# A nanobody against the helical face of a bacterial protein

An arginine near the target's N-terminus offers a binder both a charged tip to pair with and a long aliphatic stem to lean against. The target is a bacterial cytoplasmic protein, possibly a single domain of it, and the binder is a nanobody. All structures and outcomes here are computed predictions, untested by experiment.

Target: MDHSTPSRKELIELAHYRMPFGKYKGRLLYELPLPYLVWFRGKGFPPGKLGRNLQIVFGMKENGLEGMLARIRKEFPRQNP

Starting nanobody: EVQLQASGGGFVQPGGSLRLSCAASGYISDDEPMGWFRQAPGKEREFVSAISNLRDPATYYADSVKGRFTISRDNSKNTVYLQMNSLRAEDTATYYCAPLLLYLLYPDSEDYDYWGQGTQVTVSS

Predicted starting complex, target first:
């Protein structure tokens, strides 16, 4: 029943999540440039997990919180690469 | 079901201090990042401060409150605090506590169940 409610596990997964396509394919989502995210928001974030993650990253960058994801990634390194 | 209750607000003169508390009545994971947010009448809700509850907790502040406000957490009491010093008129607002991710996903939600009633802080000259 993991639908729309956020959780700590979701943030850990997000900290390791990479852009799956496009200009910035392979880049960590929290490292995407804010102007690119503004463009995405204007067109509507894609459905599903990618869109949800982009929305979270966008809010974090707007509020100066993206460093939290970098810290989480350091504290919870990828366990199953 | 989790209920969040912010308290400790009040009327204070500029330069004064207040300490807000946020108690949860149910389970919230010790590692769930928590935040303080505020909304003045006619304005959008805005981020004030957050604390990550990971192995080495880190704190975050909006530029407008850095150096004046301090967030802390007592996991044994399931409580988050906001110490507010050097208060200014522009700090007047209703203050809310919530998991950070709820704010990031639903920043403009008017859903009372997410945000509770908040606690009023009024700074008047």

Numbering runs sequentially along each chain, without an antibody scheme. That arginine, Arg8, initially forms a salt bridge with the binder's Asp31 in CDR1. CDR2 lies along target Met68 to Phe76, framework Phe47 and Tyr60 cover target Leu65, and CDR3 lays leucines across target Leu11, Ile56 and Met60. Each trial modifies the baseline, the best design so far.

## CDR2 and CDR1 around target Arg8

Trial 1 evaluates Ser52 to Leu in CDR2, and the predicted effect on binding is favorable. The serine touches only target Met68, whereas leucine also reaches Arg8 and Ile72, plausibly filling space between them. The binder's Asn53 gains a backbone hydrogen bond to Arg8, although its Pro33 draws away from target Leu11 and Met68. Leu52 is carried forward.

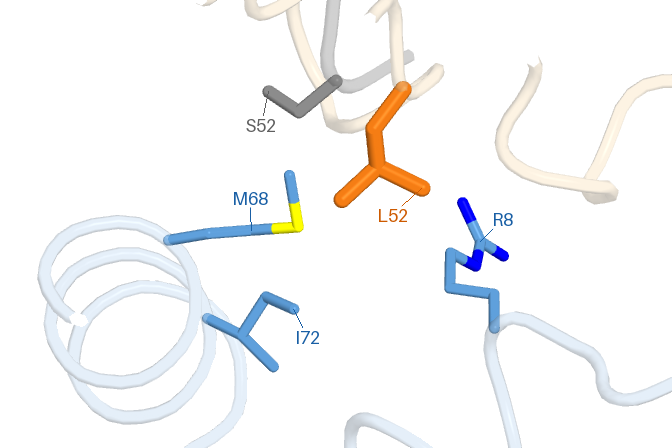
Ser52 to Leu, with the old side chain gray, the new one orange, and target Arg8, Met68 and Ile72 blue. The close-ups each come from a single predicted structure, whose polar contacts are dashed; only those that persist from model to model count as bonds in the text.

Following Ile28 to Leu, Asp31 to Glu, Pro33 to Val and Leu102 to Arg in trial 2, the nanobody is predicted to bind more strongly. Glu31 keeps the salt bridge to target Arg8 and adds a hydrogen bond between their backbones. Val33, which has the amide hydrogen proline lacks, makes a backbone hydrogen bond to target Ser7 and settles against Leu11 and Met68. Positions 28 and 102 have no lasting contact before or after. No swap can be credited alone, and all four enter the baseline.

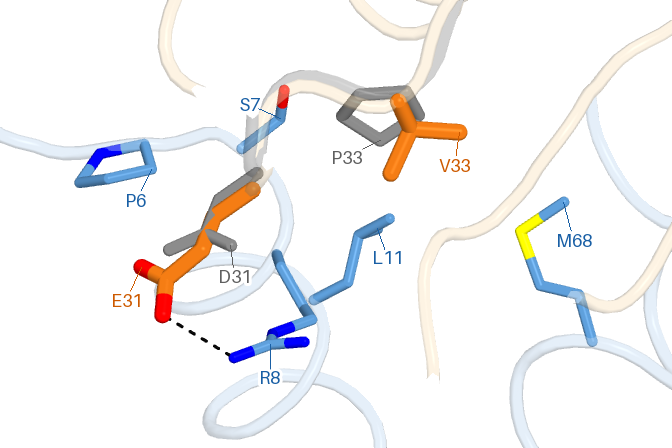
Pro33 to Val and Asp31 to Glu, with target Ser7, Arg8, Leu11 and Met68.

## Beside the target's arginines

In trial 3, predicted affinity for the Leu105 to Glu variant goes down. This CDR3 leucine rests on target Arg52 and Ile56. Glutamate keeps both and forms a salt bridge with Arg52, but sits near target Glu10 and loses the backbone hydrogen bond to Gln55. Repulsion and desolvation may outweigh the new ion pair.

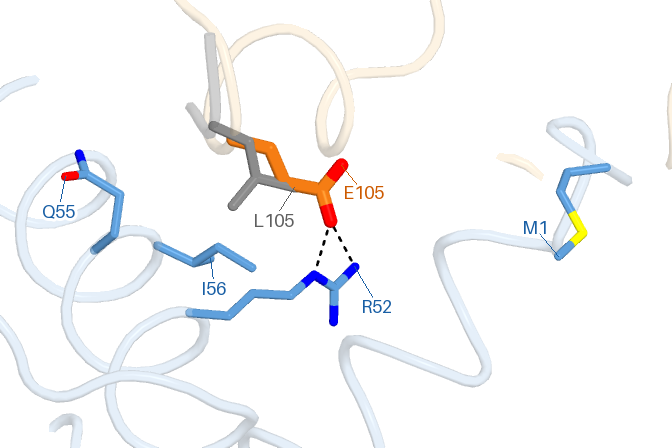
Leu105 to Glu, with target Arg52, Gln55 and Ile56.

If Glu31 is swapped to Lys, as in trial 4, the nanobody is expected to bind about as strongly as the baseline. The salt bridge with target Arg8 gives way to neighboring like charges, yet the packing and backbone hydrogen bond survive, suggesting that charge matters little here. Glu31 stays.

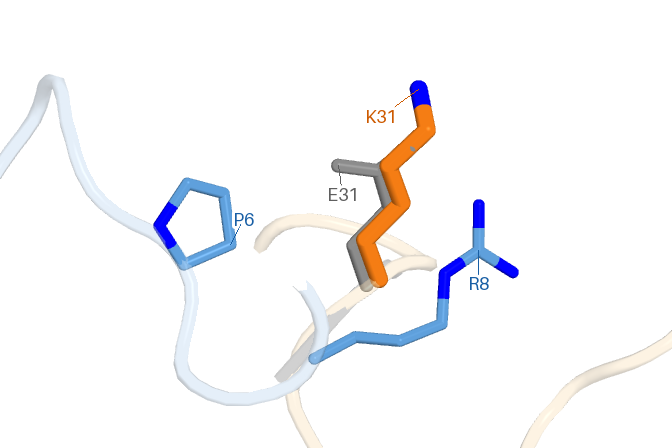
Glu31 to Lys, with target Pro6 and Arg8.

With Glu31 to Arg, Asp56 to Glu, Leu104 to Phe and Leu105 to Phe in trial 5, the modelled interaction is disfavored. Phe104 extends beyond target Gly59 and Met60 to Asn63 and Leu65, and Phe105 adds target Pro6 and Glu10. Positions 31 and 56 keep their backbone hydrogen bonds, but the Arg8 salt bridge and the bonds to target Ser7 and Gln55 disappear. The extra bulk may unseat the loops.

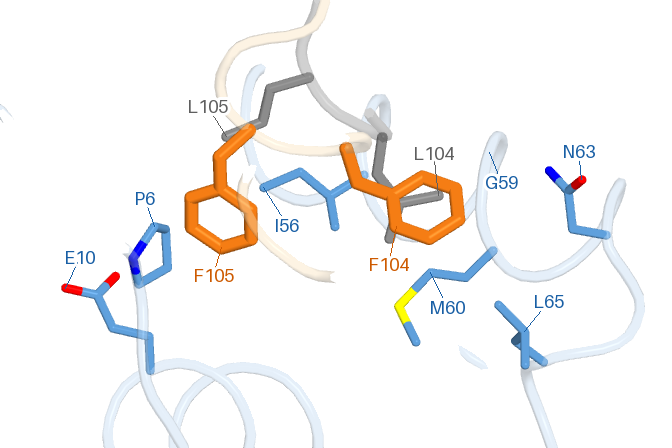
Leu104 to Phe and Leu105 to Phe, with target Pro6, Glu10, Ile56, Met60 and Leu65.

## CDR3 over target Leu11 and Ile56

Trial 6 tests Leu101 to Glu, and the result is a far looser predicted binder than the baseline. Leucine nestles among target Ser7, Glu10, Leu11 and Ile56. With glutamate the nanobody adopts another pose, in which this residue merely grazes target Trp39. Burying a carboxylate against hydrophobic side chains, next to Glu10, is probably too costly.

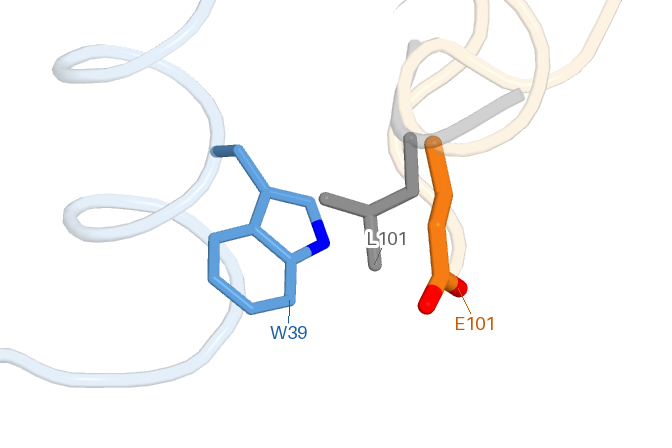
Leu101 to Glu near target Trp39, with the old binder laid onto the new pose.

Trial 7 combines Val33 to Ser, Asn53 to Gln, Leu101 to Ser and Leu105 to His, and the computed verdict is strongly unfavorable. No reliable pose emerges, so there are no new contacts to interpret. The aliphatic side chains covering target Leu11 and Ile56 all turn polar, a likely cause that cannot be narrowed to one swap.

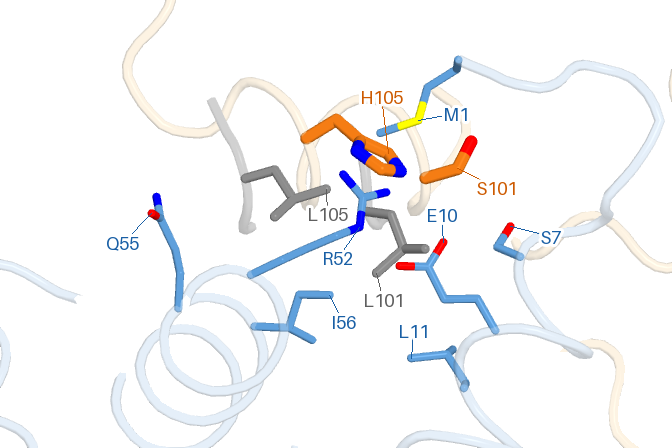
Leu105 to His and Leu101 to Ser, laid onto the earlier pose, with target Leu11, Arg52 and Ile56.

After Asp56 to Lys, Ala58 to Val, Leu101 to Thr and Leu104 to Tyr in trial 8, predicted binding is much weaker. Lys56 loses the backbone hydrogen bond to target Arg71, which Val58 now leans on. Thr101 retains target Leu11 and Ile56 but gives up Ser7 and Glu10. Tyr104 adds hydrogen bonds to target Gln55 and Asn63, apparently too little to compensate.

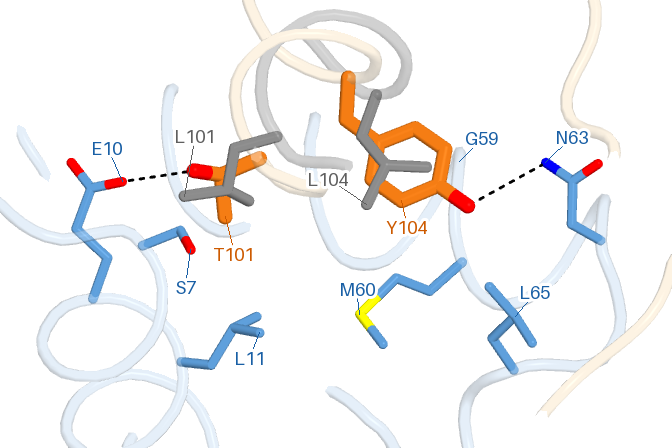
Leu104 to Tyr and Leu101 to Thr, with target Glu10, Leu11, Met60 and Asn63.

## CDR1 along target Ser7

In trial 9, predicted affinity for the Val33 to Phe variant falls. The ring keeps target Leu11 and trades Met68 for Arg8 and Ile72. Binder residues 32 and 33 lose their hydrogen bonds to target Ser7, and Glu31 its salt bridge, as though the ring wedges CDR1 away.

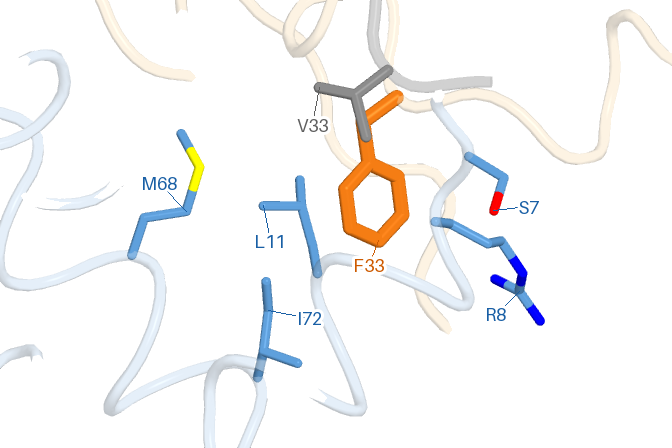
Val33 to Phe, with target Ser7, Arg8, Leu11, Met68 and Ile72.

Given Glu32 to Ser, Val33 to Leu, Asp56 to Leu and Leu101 to Pro in trial 10, the nanobody is expected to bind less strongly. Leu33 preserves valine's packing and Leu56 the backbone bond to target Arg71, but the hydrogen bonds to target Ser7 vanish. Pro101 touches only target Pro6, abandoning Leu11 and Ile56. Either loss could contribute.

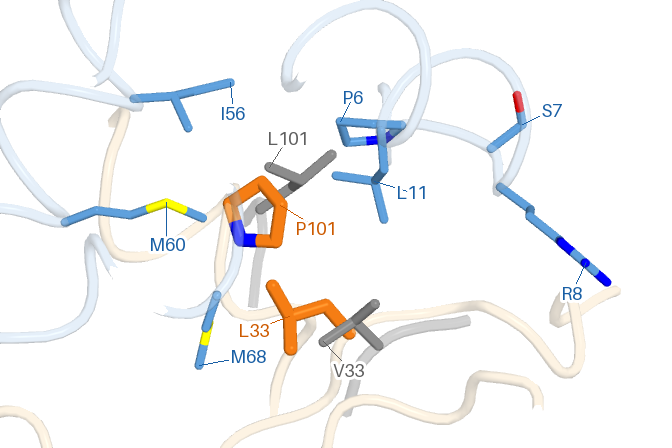
Leu101 to Pro and Val33 to Leu, with target Pro6, Ser7, Leu11, Ile56 and Met68.

Under Ser29 to Phe, Glu31 to Lys, Glu32 to Asp and Tyr106 to Phe in trial 11, the modelled interaction is essentially unaffected. Positions 29 and 106 hardly meet the target to begin with. Lys31 keeps only the backbone bond to target Arg8, and the Ser7 hydrogen bonds go, so losing those may not by itself explain the earlier setbacks. The baseline stands.

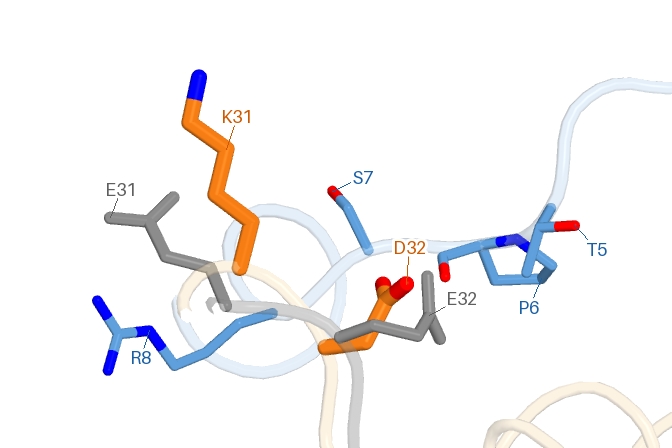
Glu31 to Lys and Glu32 to Asp, with target Thr5, Pro6, Ser7 and Arg8.

## The surface around target Met60

Trial 12 examines Leu104 to Arg, which gives a far looser predicted binder. Leucine lies over target Gly59 and Met60, where glycine leaves the helix surface open to close packing. The variant cannot be placed with confidence, but a charged group presumably suits this nonpolar patch poorly.

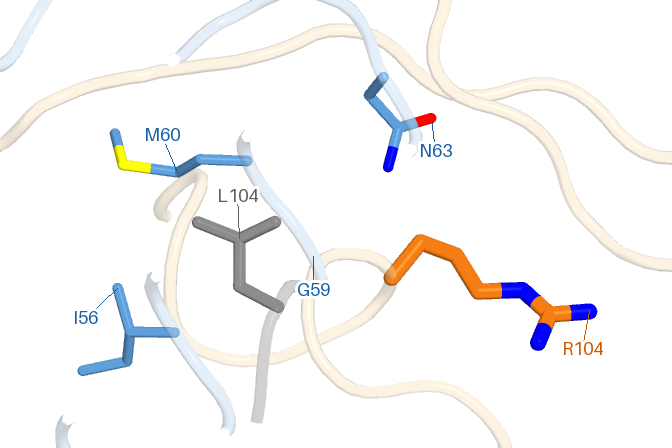
Leu104 to Arg, laid onto the earlier pose, with target Ile56, Gly59, Met60 and Asn63.

Trial 13 evaluates Leu52 to Tyr, Leu100 to Val, Leu101 to Met and Tyr103 to Thr, and the prediction is strongly unfavorable. Leu100 covers target Leu65 and Met68, whereas valine only brushes Leu65. Met101 leaves the leucine's site for target Pro6, Met60 and Met68, while Tyr52 shifts from target Arg8 onto Leu11 and Met68. Position 103 loses a marginal contact. Shape seems to matter as well as hydrophobicity.

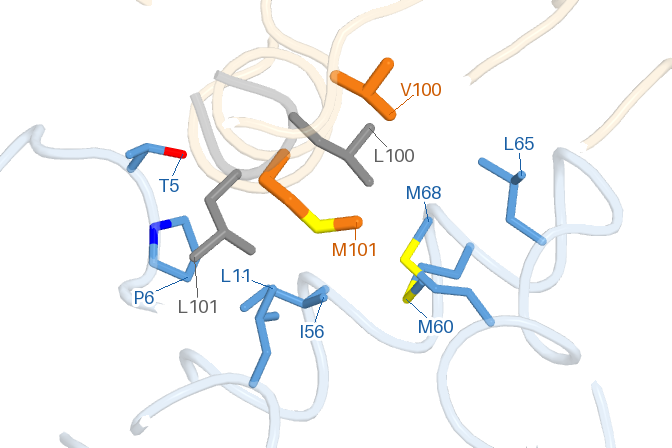
Leu101 to Met and Leu100 to Val, with target Leu11, Ile56, Met60, Leu65 and Met68.

Following Val33 to Phe, Leu54 to Phe, Leu104 to Phe and Leu105 to Ile in trial 14, modelled binding is weaker. Phe33 and Phe54 reach target Ile72, and Phe104 adds Ile56 and Leu65. However, the salt bridge to target Arg8 goes, as do the backbone hydrogen bonds from binder positions 33, 53 and 105. Phe33 is already unfavorable alone, so the other swaps are hard to judge.

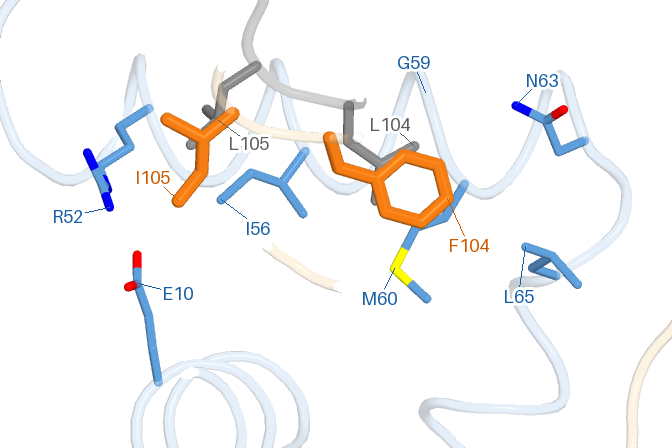
Leu104 to Phe and Leu105 to Ile, with target Arg52, Ile56, Gly59, Met60 and Leu65.

## The rim near target Pro6 and Arg52

In trial 15, predicted affinity for the Ser29 to Glu variant stays about the same. Either side chain only skims target Pro6, so the new charge probably faces solvent. The swap is not kept.

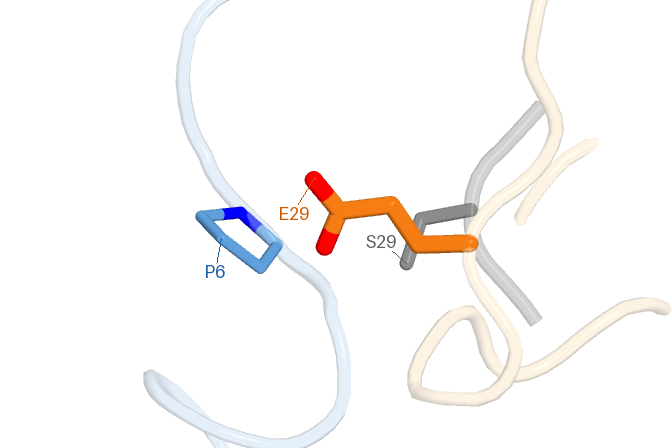
Ser29 to Glu, with target Pro6.

If the nanobody takes Glu32 to Tyr, Ala50 to Val, Tyr103 to Ala and Leu105 to Arg, as in trial 16, it is expected to bind far less strongly. Arg105 keeps leucine's packing but brings positive charge beside target Arg52 and loses the bond to Gln55. Tyr32 trades its hydrogen bond with target Ser7 for contact with Thr5. Positions 50 and 103 make little contact either way, yet binder Leu100 slips off target Leu65. Repulsion and disturbed packing may share the blame.

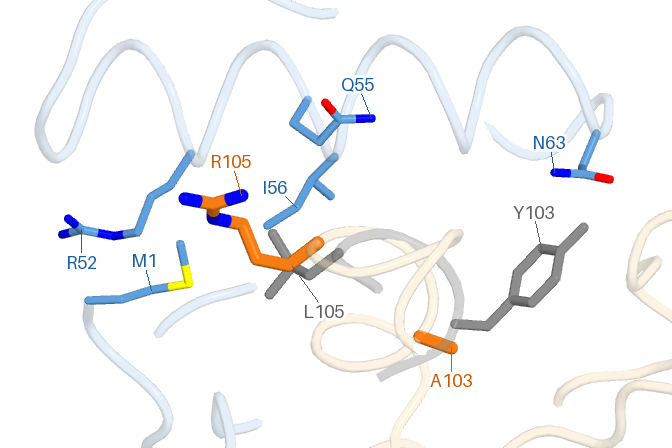
Leu105 to Arg and Tyr103 to Ala, with target Arg52, Gln55, Ile56 and Asn63.

## The whole interface

The best design comes from trial 2, carrying Ile28 to Leu, Asp31 to Glu, Pro33 to Val, Ser52 to Leu and Leu102 to Arg. It is predicted to bind far better than the start.

Final nanobody: EVQLQASGGGFVQPGGSLRLSCAASGYLSDEEVMGWFRQAPGKEREFVSAILNLRDPATYYADSVKGRFTISRDNSKNTVYLQMNSLRAEDTATYYCAPLLRYLLYPDSEDYDYWGQGTQVTVSS

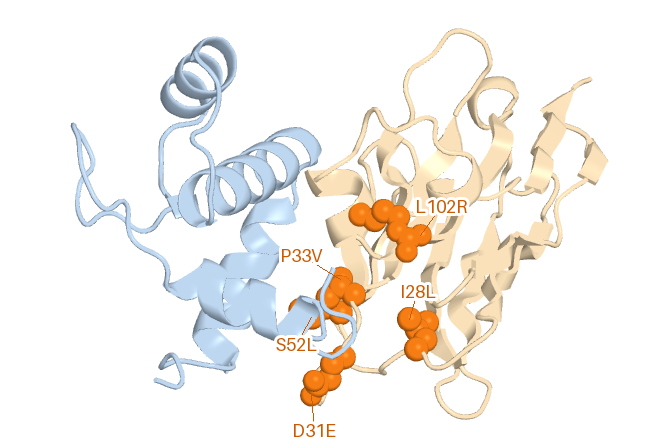
The final complex, with the target pale blue, the binder pale orange and side chains that differ from the start as orange spheres.

The predictions favor medium-sized aliphatic side chains across this site. In CDR3, that means Leu101 against target Leu11 and Ile56, Leu104 over Gly59 and Met60, and Leu105 along Arg52 and Ile56. Binder Leu100, Phe47 and Tyr60 cover the region around target Leu65, though none is tested alone.

Near target Arg8, the predictions favor leucine at binder position 52 and a compact valine at 33, with CDR1 close enough for backbone hydrogen bonding. Positions 29 and 31 tolerate the charge changes tried. The things to avoid are charge in place of the leucines at 101, 104 and 105, an aromatic ring at 33, and extra bulk that gains contacts at the expense of the existing fit.